The site on this target, a nucleotidyltransferase domain-containing protein from Methanomicrobia, poses a problem of mixed chemistry. A helix carries acidic side chains right beside exposed hydrophobic ones, and a neighbouring strand offers backbone hydrogen bonds. A binder has to cover the greasy surface without stranding the charges around it.

Target sequence: MNRKQIAKEFANEVTRMFGNEIENITLFGSVARGEDDTESDIDVLIIWKGDKVEGWDRLEEMAFDIFIRYNALISIKLISPAEYKNMKDFLFMKDVRKEGVVIG

Starting nanobody: QVQLVESGGGLVQPGGSLRLSCAASRSIFSISIMGWYRQAPGKERESVASHSSRGRTHYADSVKGRFTISRDNAKNTVYLQMNSLKPEDTAVYYCTTLGFRGDSASWGQGTQVTVSS

In silico complex, binder last:
Amino acid sequence: MNRKQIAKEFANEVTRMFGNEIENITLFGSVARGEDDTESDIDVLIIWKGDKVEGWDRLEEMAFDIFIRYNALISIKLISPAEYKNMKDFLFMKDVRKEGVVIG
Amino acid sequence: QVQLVESGGGLVQPGGSLRLSCAASRSIFSISIMGWYRQAPGKERESVASHSSRGRTHYADSVKGRFTISRDNAKNTVYLQMNSLKPEDTAVYYCTTLGFRGDSASWGQGTQVTVSS
Repeated sequence: MNRKQIAKEFANEVTRMFGNEIENITLFGSVARGEDDTESDIDVLIIWKGDKVEGWDRLEEMAFDIFIRYNALISIKLISPAEYKNMKDFLFMKDVRKEGVVIG
Repeated sequence: QVQLVESGGGLVQPGGSLRLSCAASRSIFSISIMGWYRQAPGKERESVASHSSRGRTHYADSVKGRFTISRDNAKNTVYLQMNSLKPEDTAVYYCTTLGFRGDSASWGQGTQVTVSS
């Protein structure tokens, strides 16, 4: 299973479990560009409306499931809708704007 | 940045045991994954064991039932207990940190494990 498919599996599970807390999930970075290899992290941005401490606890458990199943590391940027509006200058946001693919 | 120093490697006969230690330069309490990887000569590096910050463990099929990973947060140390060692376990073993939050991975310099008659 390629890394884009793994990212979609992760996003589907997150949306199924936590849809009310999710505004969207966006794939970015080398996987979104199709430039990934077997060592590439899977970069995802999650716009999370809920409590971030609880969000991190739950999302890391799901990311660990992906890690043990596929030996693939999900790298999560977890931000609120308000933070998203104010993050234009962050390096990862340039990648998200250029090449981001909404996957959930 | 976490500095990692492995120890406990050596020469051991088949069927023997070794305990590897990995001392971290700072707290490992919140590190998402502490892991052990190994690399044999001429082979790609492979995951051996992983320990999440929440206490979950995972093992490569080739070591299940023989190896145990554990964390001691008070000592900032991760262990790999290796029992029933086989010649196929011969490799340099590396301790690593991995994170789901975009953190840079950290790797130790490695410790040699040799299983031979």

All structures and binding outcomes here are computational predictions, not measurements. Residues are numbered sequentially along each chain, not by an antibody scheme. Each mutant is built on the best design so far, and its mutations are kept only if it improves on that design.

## Mutant 1: position 100

We change phenylalanine 100 to asparagine in CDR3. The ring lies against the target's Glu60, Ala63, Phe64, Phe67 and Leu73, and its backbone pairs with that of Ile76. The mutation is likely to be detrimental to binding. Asn100 still hydrogen-bonds to the Ile76 backbone, but the ring's packing is gone, as are the Ile33 contact with target Phe67 and the Gly102 bond to target Ser75. New CDR2 contacts with the helix apparently cannot make up for this.

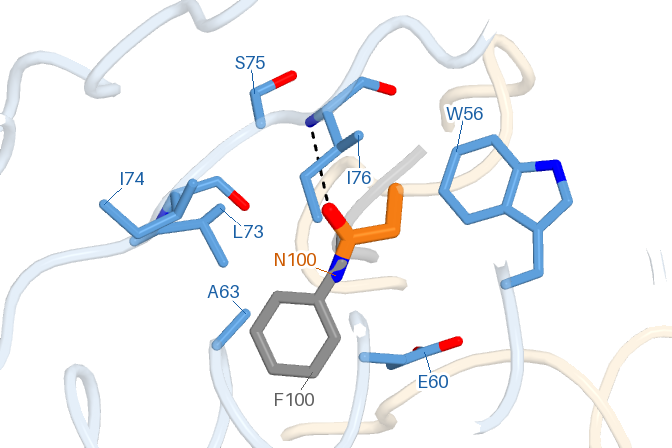
Phenylalanine 100 to asparagine, with the old side chain gray, the new one orange and target residues, including Glu60, Ala63, Leu73 and Ile76, blue. The close-ups each come from a single predicted structure, whose polar contacts are dashed; only those that persist from model to model count as bonds in the text.

## Mutant 2: position 101

Next is arginine 101 to phenylalanine. This CDR3 arginine rests on the target's Trp56 and forms a salt bridge with Glu60. Once phenylalanine is in the sequence, predicted affinity is much lower. The model cannot place the nanobody reliably, perhaps because a ring offers the glutamate no countercharge.

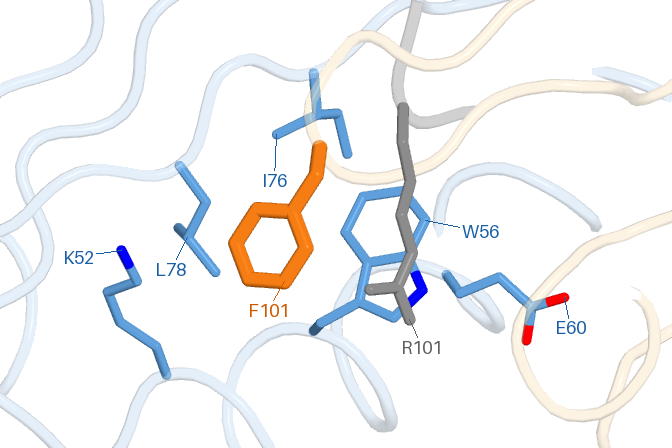
Arginine 101 to phenylalanine, with target Trp56, Glu60 and Ile76.

## Mutant 3: position 102

Here we take glycine 102 to proline, where the CDR3 backbone hydrogen-bonds to the target's Ser75. When proline is introduced, predicted binding declines sharply, and no convincing complex emerges. Proline restricts the backbone and lacks an amide hydrogen, either of which could disturb the fit along the strand.

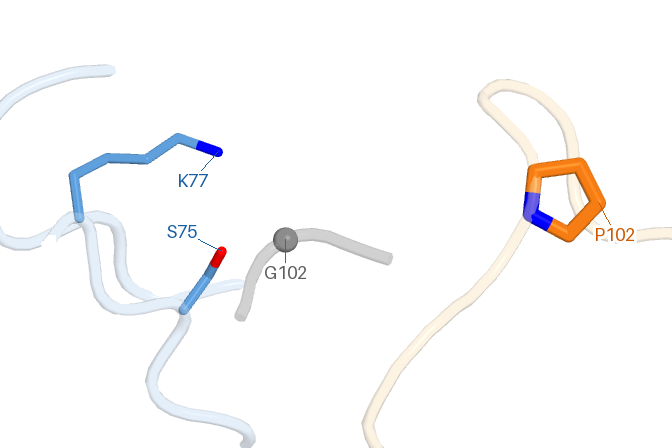
Glycine 102 to proline, overlaid on the earlier pose, with target Ser75 and Lys77.

## Mutant 4: positions 50 and 101

This mutant combines serine 50 to glutamate with arginine 101 to tyrosine. Ser50, in CDR2, only grazes the target's Phe67, while Arg101 engages Trp56 and Glu60. Bearing both, the nanobody is predicted to bind far less strongly, and its placement is uncertain. Either could be responsible: one puts charge beside a hydrophobic patch, and the other removes a salt bridge.

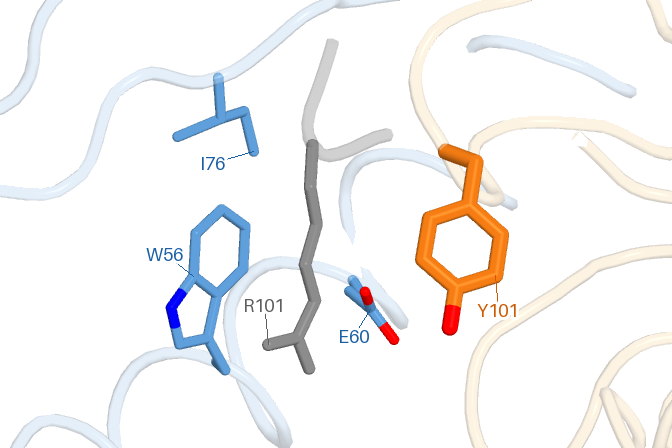
Arginine 101 to tyrosine, overlaid on the earlier pose, with target Trp56, Glu60 and Ile76.

## Mutant 5: positions 54 and 100

We pair arginine 54 to lysine with phenylalanine 100 to leucine. Arg54, in CDR2, leans on the target's Glu61, and Phe100 bridges helix and strand. Predicted binding goes down. Lys54 keeps its contact, but Leu100 packs only against Glu60, and Gly102 loses its bond to target Ser75. I suspect the leucine, though the mutations are not tested separately.

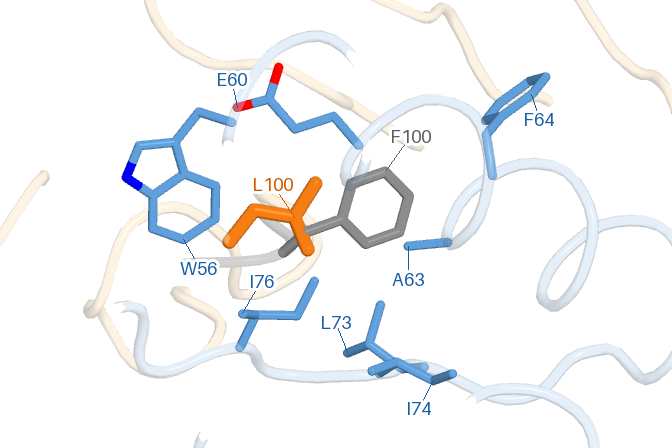
Phenylalanine 100 to leucine, with target Glu60, Ala63, Phe64 and Leu73.

## Mutant 6: position 100

Phenylalanine 100 to tyrosine adds a hydroxyl to the ring that sits among the target's Ala63, Phe64, Phe67 and Leu73. If we introduce it, we expect much looser binding. The model finds no trustworthy arrangement, suggesting that this spot lacks either room or a partner for the hydroxyl.

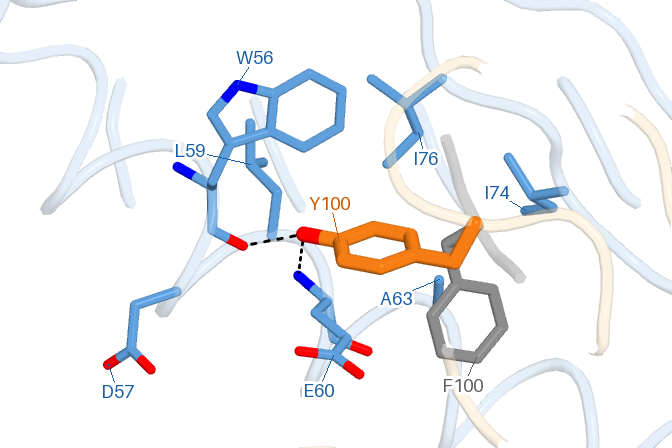
Phenylalanine 100 to tyrosine, with target Leu59, Glu60, Ala63 and Ile76.

## Mutant 7: position 56

In CDR2 we change arginine 56 to tyrosine. The arginine forms salt bridges with the target's Glu61 and Asp65, hydrogen-bonds to the Glu61 backbone and lies across Phe64. The mutation is likely to be very detrimental to binding. The docking becomes unreliable, plausibly because tyrosine cannot balance two carboxylates.

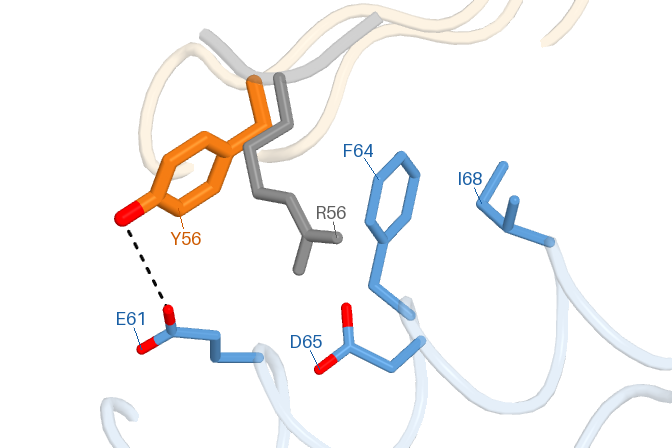
Arginine 56 to tyrosine, with target Glu61, Phe64, Asp65 and Ile68.

## Mutant 8: position 99

Glycine 99 to tyrosine alters a CDR3 residue that just brushes the target's Leu73 and Ile74. With tyrosine in the sequence, predicted affinity is lower. The ring only skims Leu73, and Arg56 loses its bond to the target's Glu61 backbone. The added bulk may shift the nanobody without buying any packing.

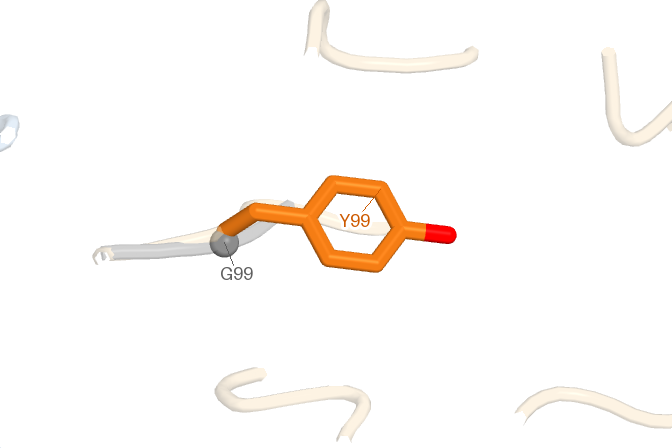
Glycine 99 to tyrosine, with no target residue near enough to draw.

## Mutant 9: position 33

Now comes isoleucine 33 to leucine in CDR1, where the side chain sits against the target's Phe64 and Phe67. When leucine is introduced, predicted binding falls steeply, and the model settles on no clear binding mode. The two residues are isomers, so shape, particularly isoleucine's branch near the backbone, probably matters.

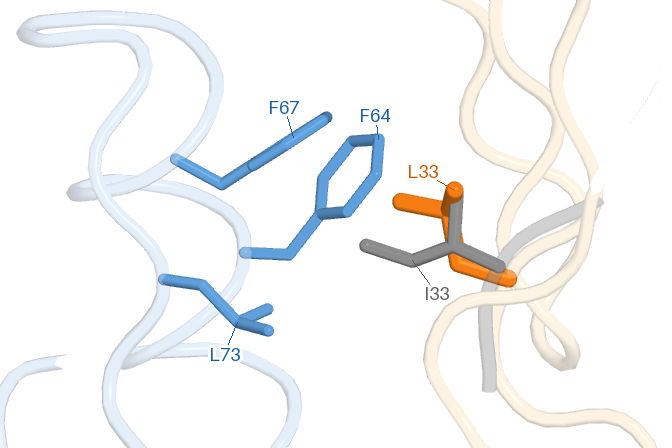
Isoleucine 33 to leucine, overlaid on the earlier pose, with target Phe64, Phe67 and Leu73.

## Mutant 10: position 99

We change glycine 99 to serine, again at the fringe of the target's Leu73 and Ile74. Bearing serine, the nanobody is predicted to bind more strongly, and this becomes the best design so far. The contacts are unchanged and do not explain the gain. A small side chain might steady the loop where tyrosine is too bulky.

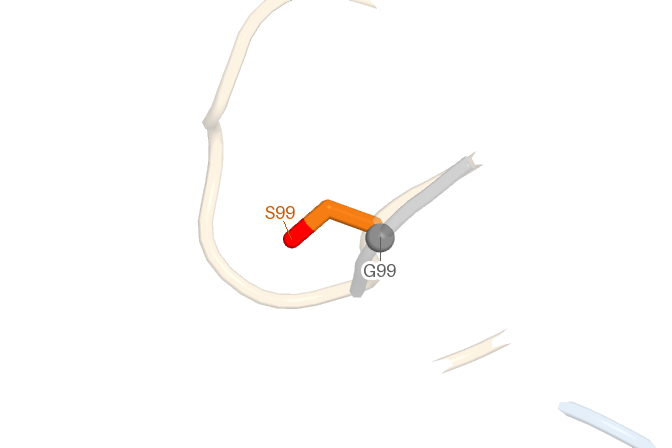
Glycine 99 to serine, with no target residue within drawing range.

## Mutant 11: positions 99 and 105

This mutant joins serine 99 to glycine with alanine 105 to serine, both in CDR3. Ser99 lightly touches the target's Leu73 and Ile74, while Ala105 has no consistent contact. Predicted binding goes down a long way. Ser105 stays clear of the target, and Gly102 trades its bond to target Ser75 for backbone pairing with Ile76. Reverting position 99 presumably contributes, but Ser105 may too.

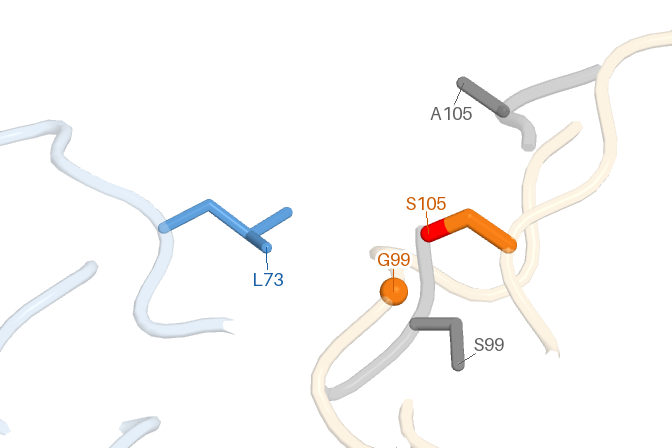
Serine 99 to glycine and alanine 105 to serine, with target Leu73.

## Mutant 12: position 104

Serine 104 to glycine trims a CDR3 residue with no lasting target contact. If we introduce it, we expect tighter binding, so Gly104 joins Ser99 in the best design so far. The glycine makes no steady contact either, leaving the gain unexplained, though it may let the loop turn more easily.

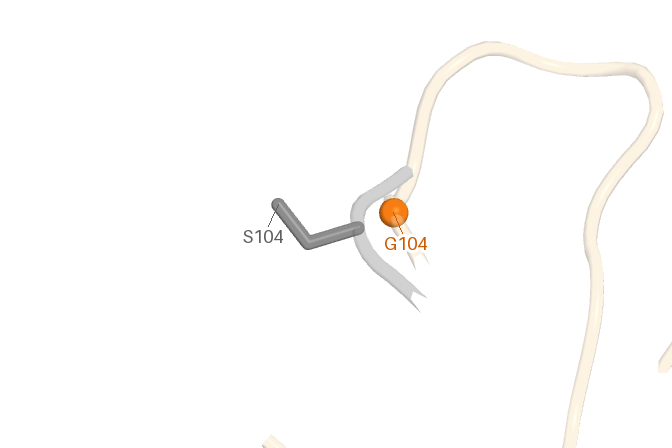
Serine 104 to glycine, with no target residue close enough to show.

## Mutant 13: positions 98 and 99

We combine leucine 98 to phenylalanine with serine 99 to glycine. Leu98, in CDR3, nestles against the target's Phe67 and Leu73, and Ser99 grazes Leu73 and Ile74. The pair is likely to be strongly detrimental to binding. Phe98 keeps the same partners, Gly99 brushes only Leu73, and Ser32 picks up a hydrogen bond to target Glu60. These contacts hardly explain the drop, and the ring's effect cannot be separated from the loss of Ser99.

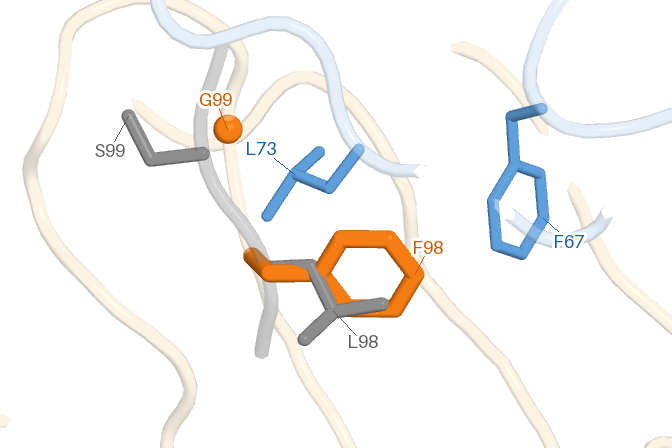
Leucine 98 to phenylalanine and serine 99 to glycine, with target Phe67 and Leu73.

## Mutant 14: position 100

Phenylalanine 100 to arginine replaces the ring lodged between the target's Glu60 and its hydrophobic neighbours. Once arginine is in the sequence, predicted affinity is far lower, with no dependable structure for the complex. Despite the nearby glutamate, this position seems to need a nonpolar ring, as the other replacements also suggest.

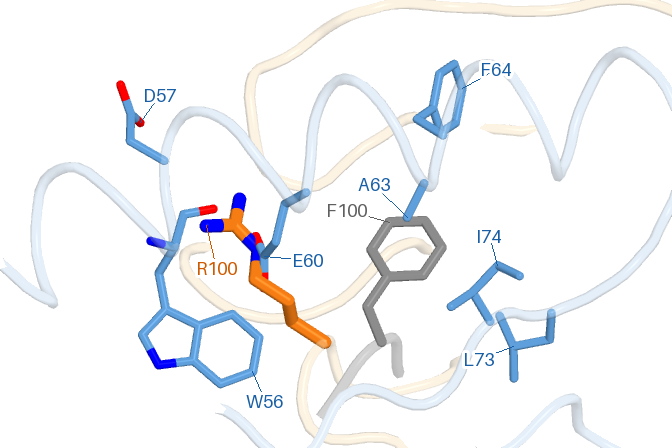
Phenylalanine 100 to arginine, overlaid on the earlier pose, with target Glu60, Ala63, Phe64 and Leu73.

## Mutant 15: positions 50 and 52

In CDR2 we change serine 50 to leucine and serine 52 to leucine. Ser50 scarcely reaches the target's Phe67, and Ser52 rests on Phe64. When both are introduced, predicted binding improves, giving a new best design so far. Leu50 packs against Phe64 and Phe67, and Leu52 against Glu61 and Phe64. The nanobody's His58 also reaches Phe64, and Ser32 bonds to Glu60. Meanwhile Arg54 leaves Glu61, Arg56 loses its hydrogen bond to that residue's backbone, and Leu98 leaves Leu73. Fuller burial of the target's two rings probably outweighs these losses, though neither leucine can be credited alone.

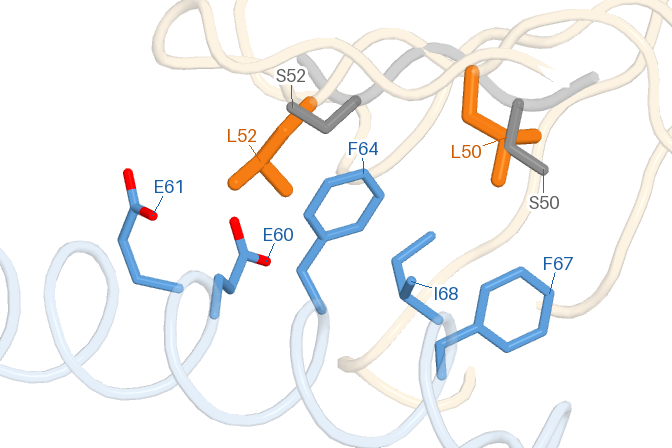
Serine 50 to leucine and serine 52 to leucine, with target Glu61, Phe64 and Phe67.

## Mutant 16: position 99

Next is serine 99 to valine, at the edge of the target's Leu73 and Ile74. Bearing valine, the nanobody is predicted to bind much less strongly. Val99 only brushes Leu73, and Phe100 loses contact with target Phe67. A branched side chain may distort the loop beside that ring.

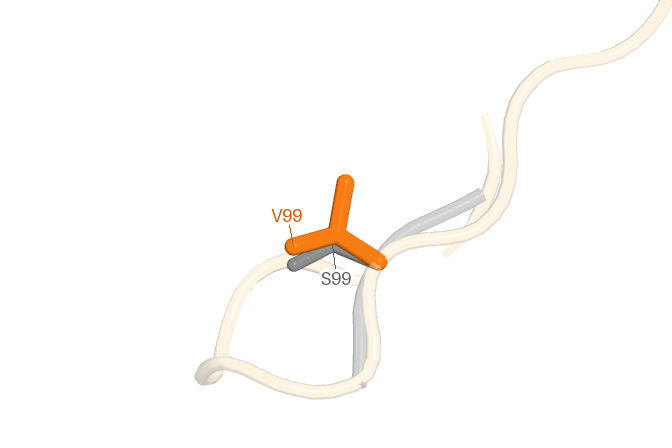
Serine 99 to valine, with no target residue near enough to appear.

## Mutant 17: position 102

Glycine 102 to glutamine adds a side chain where the backbone bonds to the target's Ser75. Predicted binding goes down. Gln102 makes no stable contact, Phe100 slips off target Phe67, and the nanobody's Asp103 approaches the like charges of target Asp41 and Asp43. As with proline, the loop seems to need glycine's small size or flexibility here.

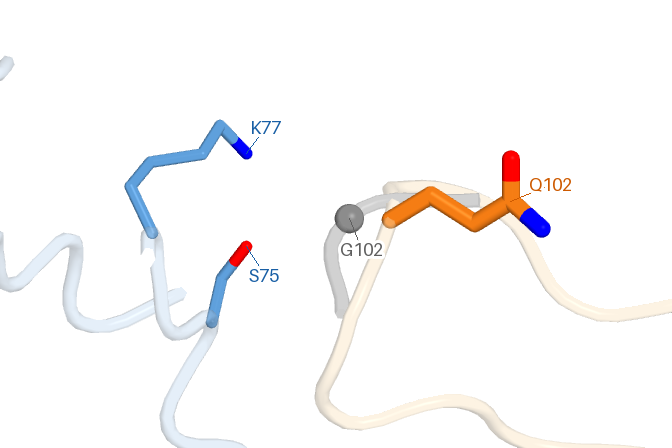
Glycine 102 to glutamine, with target Ser75 and Lys77.

## The resulting design

The best design overall is mutant 15, carrying Leu50, Leu52, Ser99 and Gly104. It is predicted to bind far better than the starting nanobody, with a confidently modelled interface.

Final sequence: QVQLVESGGGLVQPGGSLRLSCAASRSIFSISIMGWYRQAPGKERESVALHLSRGRTHYADSVKGRFTISRDNAKNTVYLQMNSLKPEDTAVYYCTTLSFRGDGASWGQGTQVTVSS

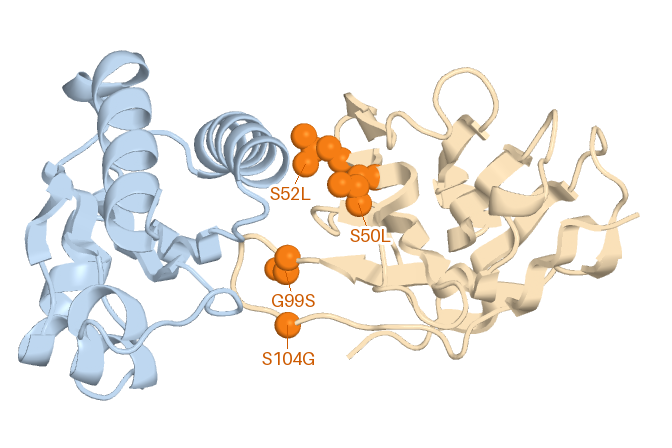
The final complex, with the target pale blue, the nanobody pale orange and side chains that differ from the start as orange spheres.

## What this target wants

The predictions favor close nonpolar packing on the target's Phe64 and Phe67, supplied by the nanobody's Ile33, Leu50, Leu52, Leu98 and Phe100, with His58 extending to target Ile68. Shape appears to count, since even leucine at 33 or tyrosine at 100 fares badly. Around this core they favor arginines that both pack and pair charges: Arg56 with the target's Phe64, Glu61 and Asp65, and Arg101 with its Trp56 and Glu60.

Along the strand, the favored CDR3 bonds through its backbone, from Phe100 to target Ile76 and from Gly102 to target Ser75, with serine at 99 and glycine at 104. The predictions argue against swapping either arginine for an aromatic residue, replacing Phe100 or Gly102, putting bulky or branched side chains at 99, and letting Asp103 drift toward the target's Asp41 and Asp43.